Design review of a minibinder against a Microgenomates NYN domain-containing protein

The binder covers a mostly helical surface of an NYN domain-containing protein from the Microgenomates group. Methionine, leucine and valine side chains form a hydrophobic patch there, bordered by acidic residues and a few basic ones. All structures and outcomes described here are computed predictions of the interface and its quality, and none has been checked by experiment.

Target sequence: METVQFTNMEKAKSKVYIDGANMFYTQKSLGWFIDFKKLRNFLEKKWDITGIKYYTGVKENDDKMASFLKYLDHLEIEPVTKPLKRIKNSGTLIYKSNFDVEMTMDILMERQSYDICILFSGDSDFHALVEKLHDFGKKIIVFSTRKMISWELKLDVNRYFFLEDLKDMIKKTSARRRSRVKLDIA

Starting design, a 66-residue helical minibinder: MTEDDKLAEEYFEDAVDIIVAIIRKNGYSTYAVFGIVRDYLKDYYPNITDKALQEQLRRLEEALKQ

Backbone model:
């Protein structure tokens, strides 16, 4: 009976879950940095974003990471953190780069807050989660790269985007130090 | 039985099999994962009773034994 008269892309409620380790390796592989303000703007143009979470491990006294997390927080991108552990405790350190359990808990337990789950990871560990979300009538969209997306996710998700295709929209531009082009806001 | 007890039971049961699969695929410490799950259930359901919390953890433990 229902026809897609104005499509679910009419600002469907969507929540974003970003694997920070995956994002780090993505930027390294791409050779350019993502501007998270531009990324948030891109997402908000397509969806009604109800929240964005960014998952990353942190070391004590890492001032660069602390500054980055404050920047994300100002963009209303919620940092979700846990301590990195030393290599001697590698059992816990191994999964320090994997927030699979934490992300799974958040995605499933928050599912009443969204119609679309937007996942920044291509990891096949999330394949079972995709199937479960579909059982709940939720849609899932994955952002990854062609190199990093798993076959299982690519086959099963409702839609996927390759970050390399979004370069012009989300790439961090070289901040002109001290704005060598003087105030050009005429 | 609090409302948080009911919500935890409803929503966490659906996560159990996925968490078990993640643990098994990656060889994670079950003790460490139980700590994460406990903290998350308390954060999501701050009024969860100890009885209800232990019941959800027991379900995870039993699923891992299969």
């Amino acid at each position: 009976m229902e026809t897609v008269q104005f499509t679910n892309m009419e600002k469907a409620k969507s929540k974003v879950y970003i694997d920070g380790a995956n994002m780090f390796y993505t930027q390294k592989s791409l050779g350019w940095f993502i501007d998270f303000k531009k990324l948030r703007n891109f997402l908000e143009k397509k969806w009604d974003i109800t929240g964005i979470k960014y998952y990353t491990g942190v070391k004590e006294n890492d001032d660069k990471m602390a500054s980055f997390l404050k920047y994300l927080d100002h963009l209303e991108i919620e940092p979700v953190t846990k301590p990195l552990k030393r290599i001697k405790n590698s059992g816990t350190l191994i999964y320090k780069s994997n927030f699979d359990v934490e992300m799974t808990m958040d995605i499933l337990m928050e599912r009443q807050s969204y119609d679309i789950c937007i996942l920044f990871s291509g990891d096949s560990d999330f394949h079972a989660l995709v199937e479960k979300l579909h059982d709940f009538g939720k849609k899932i969209i994955v952002f990854s790269t062609r190199k990093m997306i798993s076959w299982e996710l690519k086959l099963d998700v409702n839609r996927y985007f390759f970050l390399e295709d979004l370069k012009d929209m989300i790439k961090k531009t070289s901040a002109r130090r001290r704005s060598r082009v003087k105030l050009d806001i005429a | 039985m609090t409302e948080d007890d009911k919500l935890a039971e409803e929503y966490f049961e659906d996560a159990v099999d996925i968490i078990v699969a993640i643990i098994r695929k990656n060889g994670y410490s079950t003790y460490a994962v139980f700590g994460i799950v406990r903290d998350y259930l308390k954060d999501y359901y701050p009024n969860i009773t100890d009885k209800a919390l232990q019941e959800q953890l027991r379900r995870l433990e039993e699923a891992l034994k299969q």

At the start, binder helix 1 lays Phe12 and Ile19 against target Met105 and sets Ile18 among target Thr104, Ala128, Leu129 and Lys132. Binder Asp14 pairs with target Arg111, while Lys25, Asn26 and the loop residue Tyr28 meet a polar edge formed by target Asn98, Asp100, Ser124 and Asp125. Binder helix 2 runs along the target from Val101 to Glu110. This design is the first lead, and each mutant is built on the current lead and compared with it.

Val33Trp, in binder helix 2, ranks lower than the starting design. The tryptophan touches target Val101 just as the valine does, so its large ring finds no new partner. Binder Ile22 gains contact with Val101, but binder Tyr28 loses its hydrogen bond to target Asn98, suggesting that the added bulk disturbs the nearby loop.

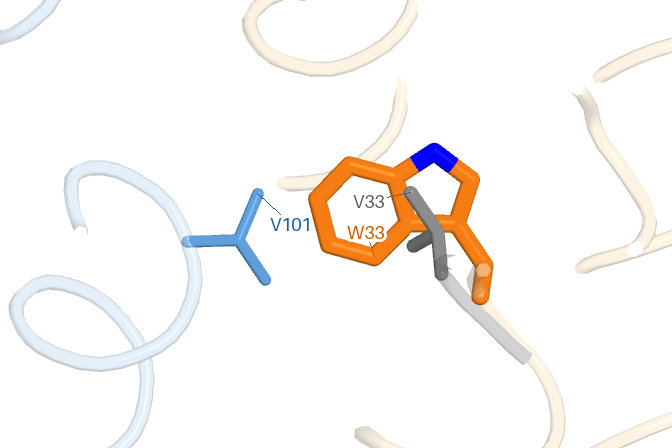
Val33Trp beside target Val101, with the old side chain in gray, the new one in orange and the target in blue. In every panel, a dashed line is a polar contact in that particular model; the text counts only contacts that most of the models share.

With Tyr44Lys, at the end of helix 2, computed binding goes up sharply. The tyrosine's hydrogen bonds to target Asp106 and Glu110 disappear, and the lysine keeps only the contact with Met109. Meanwhile binder Tyr11 leaves target Arg111 to settle against Met105 and Leu108, hydrogen bonding to the Met105 backbone. A flexible, positive side chain may suit these acidic surroundings, and the reseated Tyr11 may also help, outweighing losses such as the salt bridge from binder Lys25 to target Asp125. This mutant becomes the current lead.

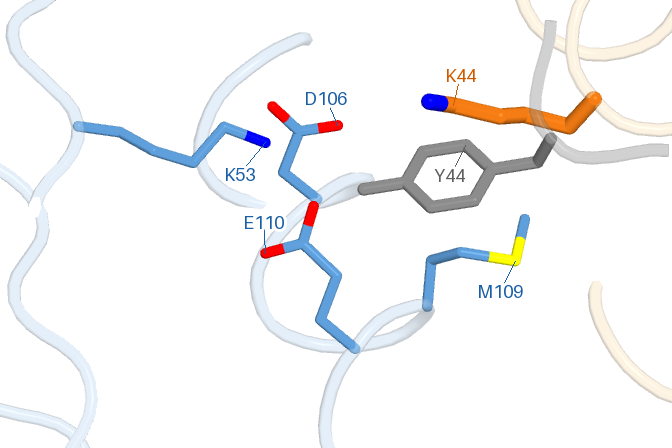
Tyr44Lys with target Lys53, Asp106, Met109 and Glu110.

Asp14Glu/Lys25Arg/Tyr28Ala/Ile36Leu comes out far behind in the prediction. The binder cannot be placed reliably, so its new contacts are unknown. In the current lead, these positions supply the salt bridge to target Arg111, hydrogen bonds to Ser124, Asn98 and Asp100, and contact with Val101 and Glu102. Alanine cannot make the tyrosine's side-chain bonds, but the loss cannot be assigned to any one substitution.

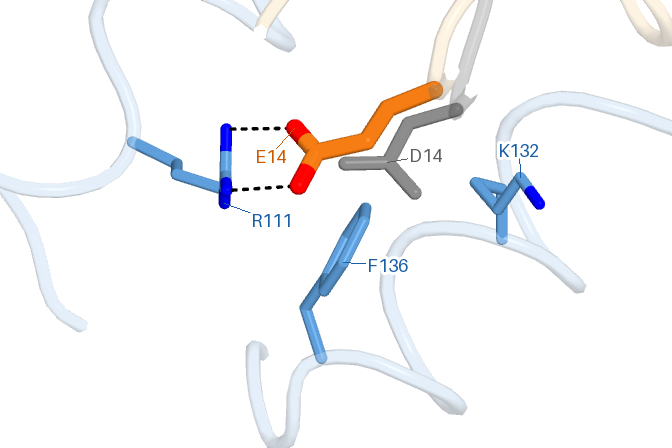
Asp14Glu with target Arg111, Lys132 and Phe136.

Predicted affinity is much lower for Tyr11Ser/Ile18Leu/Ile22Leu/Lys25Gly, all in helix 1. Ser11 keeps target Met109 but no longer reaches Met105 or Leu108, and Gly25 gives up the hydrogen bond to target Ser124. Leu18 retains the isoleucine's partners, while Leu22 trades target Thr104 for Asp125. Binder Tyr40 and Tyr45 also lose contacts. Uncovering the hydrophobic patch and putting a flexible glycine in a helix are both plausible costs.

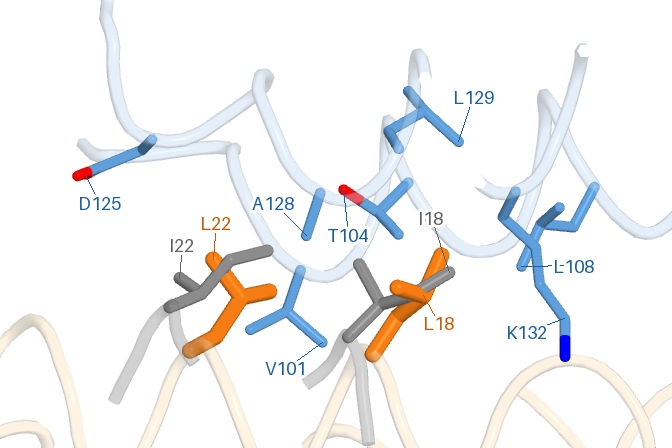
Ile18Leu and Ile22Leu among target Val101, Thr104, Leu108, Asp125, Ala128, Leu129 and Lys132.

The mutant Asp14Ser/Asn26Glu/Ala32Gly/Val37Ile ranks far lower than the current lead. Ser14 loses the salt bridge to target Arg111, and Glu26 replaces a hydrogen bond to target Asp125 with a negative charge close to Asp123 and Asp125. Position 32 remains without a stable target contact, and Ile37 still meets target Met105. The charge changes are likely causes, and new salt bridges from binder Asp17 to target Lys132 and binder Lys44 to target Asp106 do not compensate.

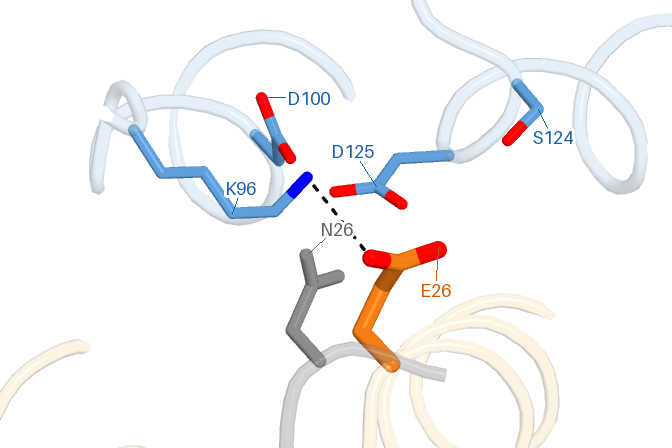
Asn26Glu with target Lys96, Asp100, Ser124 and Asp125.

Ile18Val/Tyr28Phe/Ile36Val/Tyr45Phe brings computed binding down. Each substitution trims a side chain. Without its hydroxyl, Phe28 cannot hydrogen bond to target Asn98 and Asp100, and Val18 falls short of target Leu108. Val36 and Phe45 keep their partners. The missing bonds at position 28 offer a reasonable explanation, though this mutant does not isolate them.

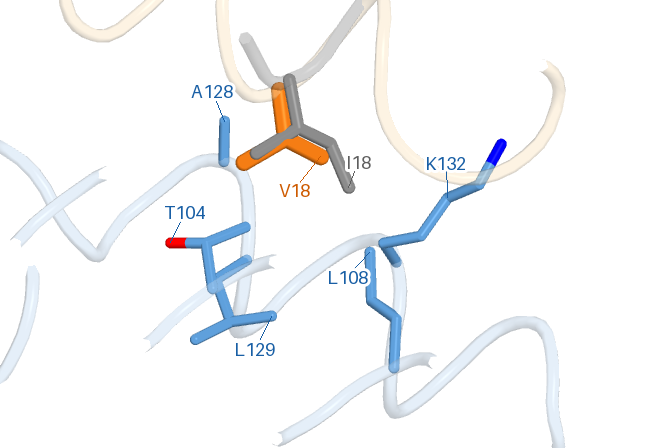
Ile18Val among target Thr104, Leu108, Ala128, Leu129 and Lys132.

Tyr11Phe comes out ahead in the prediction. The ring still lies against target Met105, Leu108 and Met109, although the hydrogen bond to the Met105 backbone is gone, and binder Tyr28 gains contact with target Asp100. The inference is that this patch rewards nonpolar cover, and that the hydroxyl's bond does not repay the cost of taking it out of water. Phe11 joins Lys44 in the current lead.

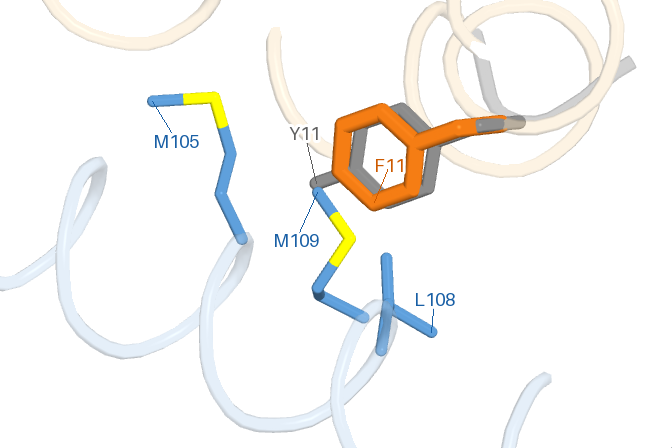
Tyr11Phe against target Met105, Leu108 and Met109.

For Lys25Leu, near the end of helix 1, predicted affinity is much lower. In the current lead, the lysine hydrogen bonds to target Ser124 and forms a salt bridge with Glu152. Leucine can do neither and only grazes Ser124 and Asp125, while binder Tyr28 loosens against target Asp100. In this background, the leucine seems to offer too little contact to replace the polar bonds.

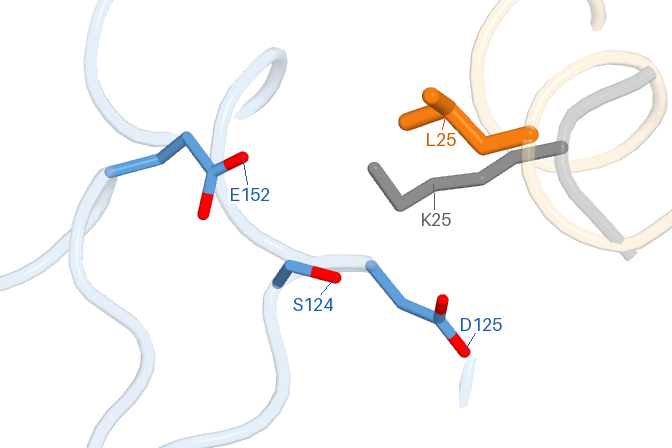
Lys25Leu with target Ser124, Asp125 and Glu152.

At the neighboring position, Asn26Phe ranks far lower. The asparagine's hydrogen bond to target Asp125 gives way to a nonpolar ring resting on that acidic residue. Binder Lys25 also loses its salt bridge to target Glu152. Together with the earlier mutant containing Glu26, this suggests that the site prefers a small, neutral hydrogen bond donor.

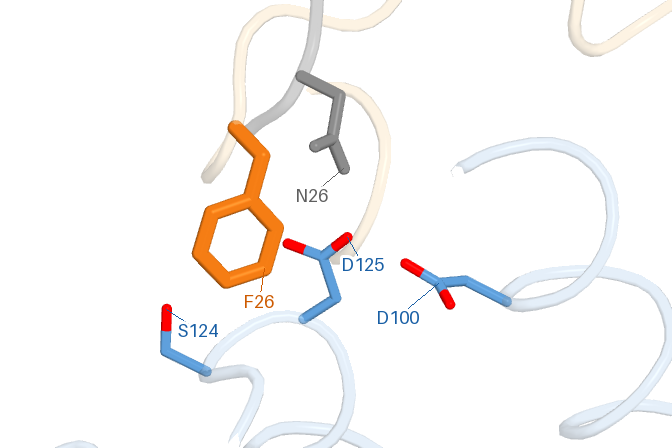
Asn26Phe with target Asp100, Ser124 and Asp125.

Computed binding goes down with Val33Ile. Either side chain only brushes target Val101, but in the mutant binder Tyr28 loses its hydrogen bond to target Asp100, and binder Val37 loses contact with target Met105. As with tryptophan, a larger residue here appears to unsettle Tyr28 while adding little of its own.

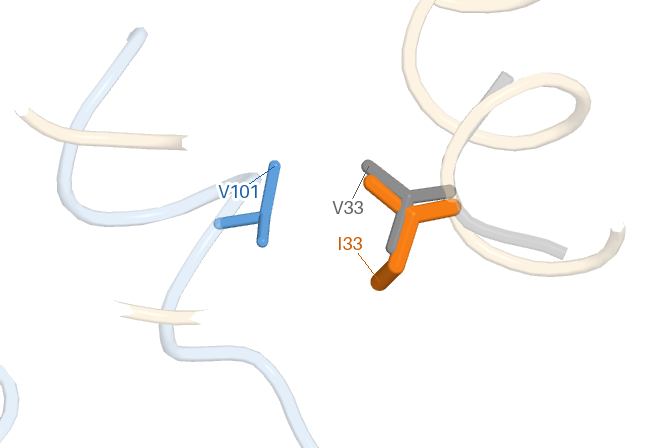
Val33Ile beside target Val101.

Ile18Ala leaves predicted affinity about the same, and the current lead keeps its isoleucine. That side chain contacts target Thr104, Leu108, Ala128, Leu129 and Lys132, whereas alanine only skims Thr104, Ala128 and Leu129. The contacts do not explain this tolerance, which shows that a well-surrounded residue need not be essential in the prediction.

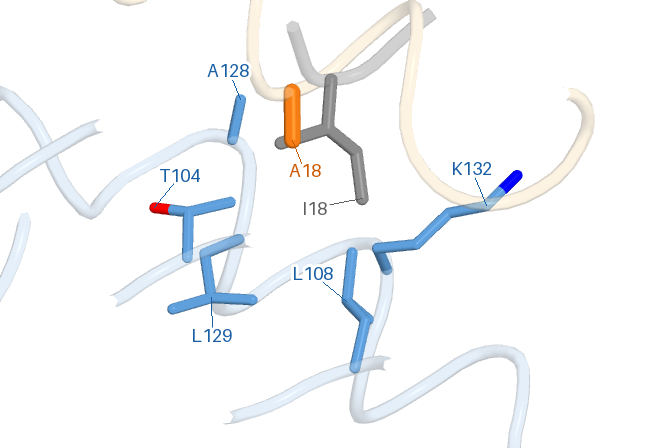
Ile18Ala among target Thr104, Leu108, Ala128, Leu129 and Lys132.

Ala52Leu, in helix 3, ranks about level with the current lead and is not carried forward. Neither residue makes lasting contact with the target, so the larger hydrophobic side chain presumably has nothing to add to the interface.

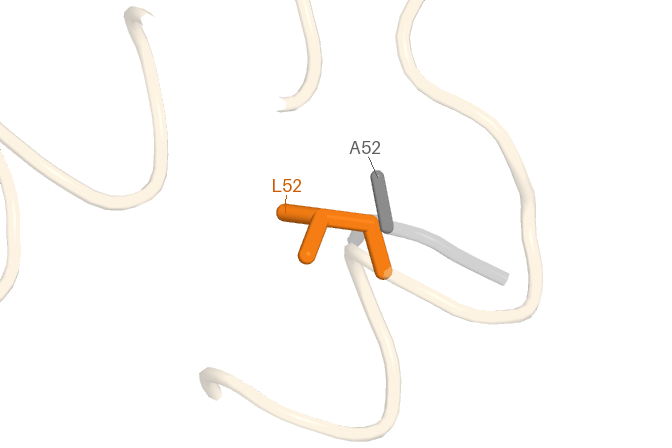
Ala52Leu, with no target residue near enough to be drawn.

With Phe11Asp, computed binding goes down steeply. Aspartate keeps contact with target Met109 but loses Met105 and Leu108, and binder Ile22 comes away from target Val101 and Thr104. A short, charged side chain is probably a poor cover for this hydrophobic patch. Serine loses the same partners in the earlier combination, and here the effect of position 11 is seen alone.

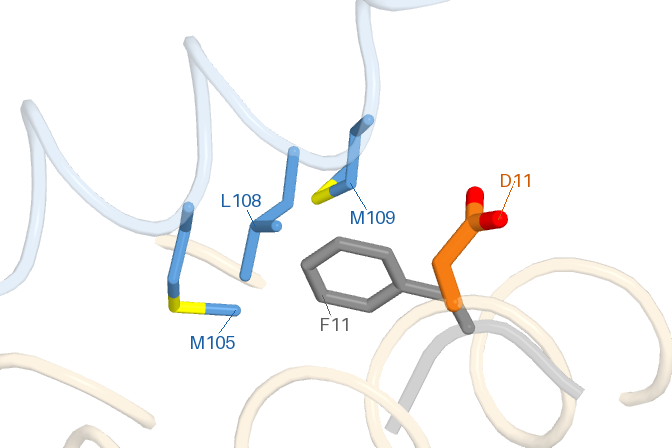
Phe11Asp with target Met105, Leu108 and Met109.

Phe11Leu/Thr30Ile/Val37Ile/Glu55Lys ranks higher, and all four substitutions enter the current lead. Leu11 covers target Met105, Leu108 and Met109 as the phenylalanine does, so those contacts need no aromatic ring. Ile37 touches target Val101 and Met105 only lightly, where valine rests on Met105, and positions 30 and 55 have no stable target contact before or after. Binder Lys25 exchanges its salt bridge to target Glu152 for one to Asp123, and both it and binder Ile22 gain contact with target Asp125. A better fit at the acidic edge may account for the gain, but no single substitution can take the credit.

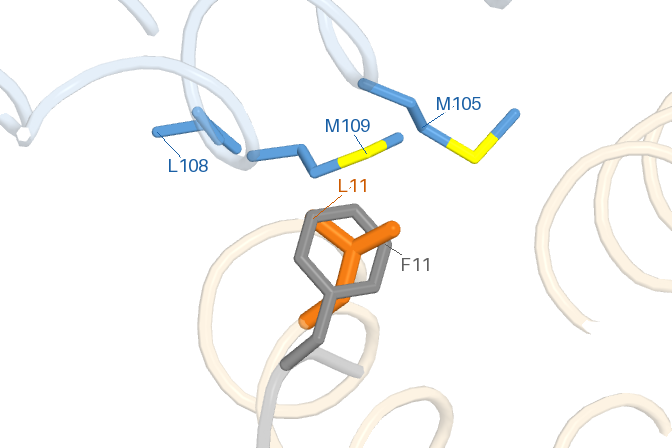
Phe11Leu against target Met105, Leu108 and Met109.

Lys25Leu, made again on this lead, comes out about even in the prediction and is not kept. The salt bridges to target Asp123 and Asp125 and the hydrogen bond to Ser124 are lost, but this time the leucine lies against Ser124 and Asp125 instead of grazing them. That closer fit may offset the missing bonds. The same substitution can thus be very costly in one background and neutral in another.

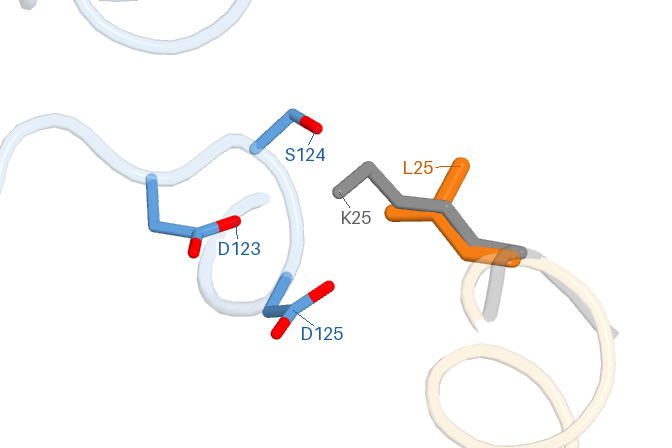
Lys25Leu with target Asp123, Ser124 and Asp125.

Predicted affinity is essentially unchanged by Ile36Gln in helix 2. The isoleucine's contacts with target Val101 and Glu102 are replaced by hydrogen bonds to Glu102 and to both the side chain and backbone of Asn98. At this border between nonpolar and polar surface, the two kinds of contact seem to be worth about the same. Ile36 stays.

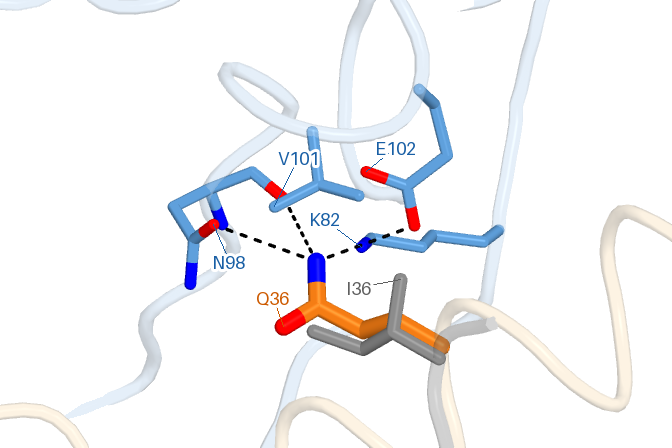
Ile36Gln with target Lys82, Asn98, Val101 and Glu102.

Ala21Gly, in helix 1, ranks about the same as the current lead and is not adopted. Alanine's faint contact with target Ala128 disappears, and binder Lys25 sits less closely against target Asp125. The methyl group appears to contribute little.

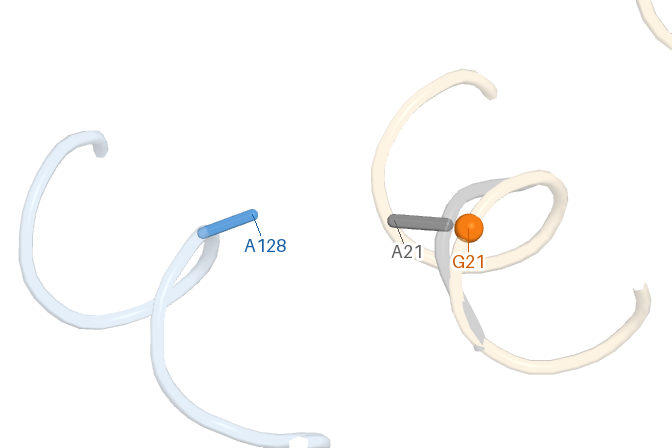
Ala21Gly near target Ala128.

The best design overall carries Tyr11Leu/Thr30Ile/Val37Ile/Tyr44Lys/Glu55Lys relative to the start. It ranks far higher than the starting design, and its interface is predicted with confidence.

Final sequence: MTEDDKLAEELFEDAVDIIVAIIRKNGYSIYAVFGIIRDYLKDKYPNITDKALQKQLRRLEEALKQ

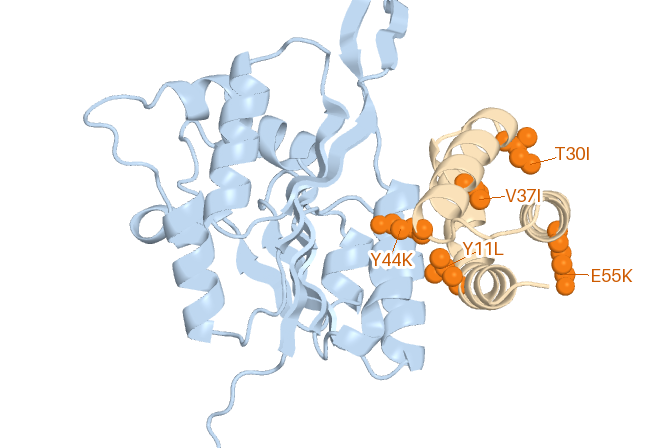
The final complex, with the target in pale blue, the binder in pale orange and the side chains that differ from the start as orange spheres.

The predictions favor a binder that covers the target's hydrophobic patch and answers its polar border. Binder position 11 needs a sizeable nonpolar side chain, phenylalanine or leucine, over target Met105, Leu108 and Met109. Binder Ile19, Ile22 and Tyr40 extend that cover across target Val101 and Met105, though none is tested alone. At position 44, lysine is strongly favored over tyrosine. In the final model it touches target Met109 and pairs with Asp106, despite the like charge of target Lys53 nearby.

Around the border, the predictions favor keeping binder Asn26 as a donor to target Asp125. Binder Tyr28, bonded to target Asn98 and Asp100, and binder Asp14, paired with target Arg111, also look worth keeping, although they are changed only in combinations. Lysine is the safer choice at position 25, where its importance depends on the background. Binder positions 18, 21, 36 and 52 tolerate the single substitutions tried. The things to avoid are a short polar or charged residue at 11, an aromatic ring or probably an acid at 26, and more bulk than valine at 33.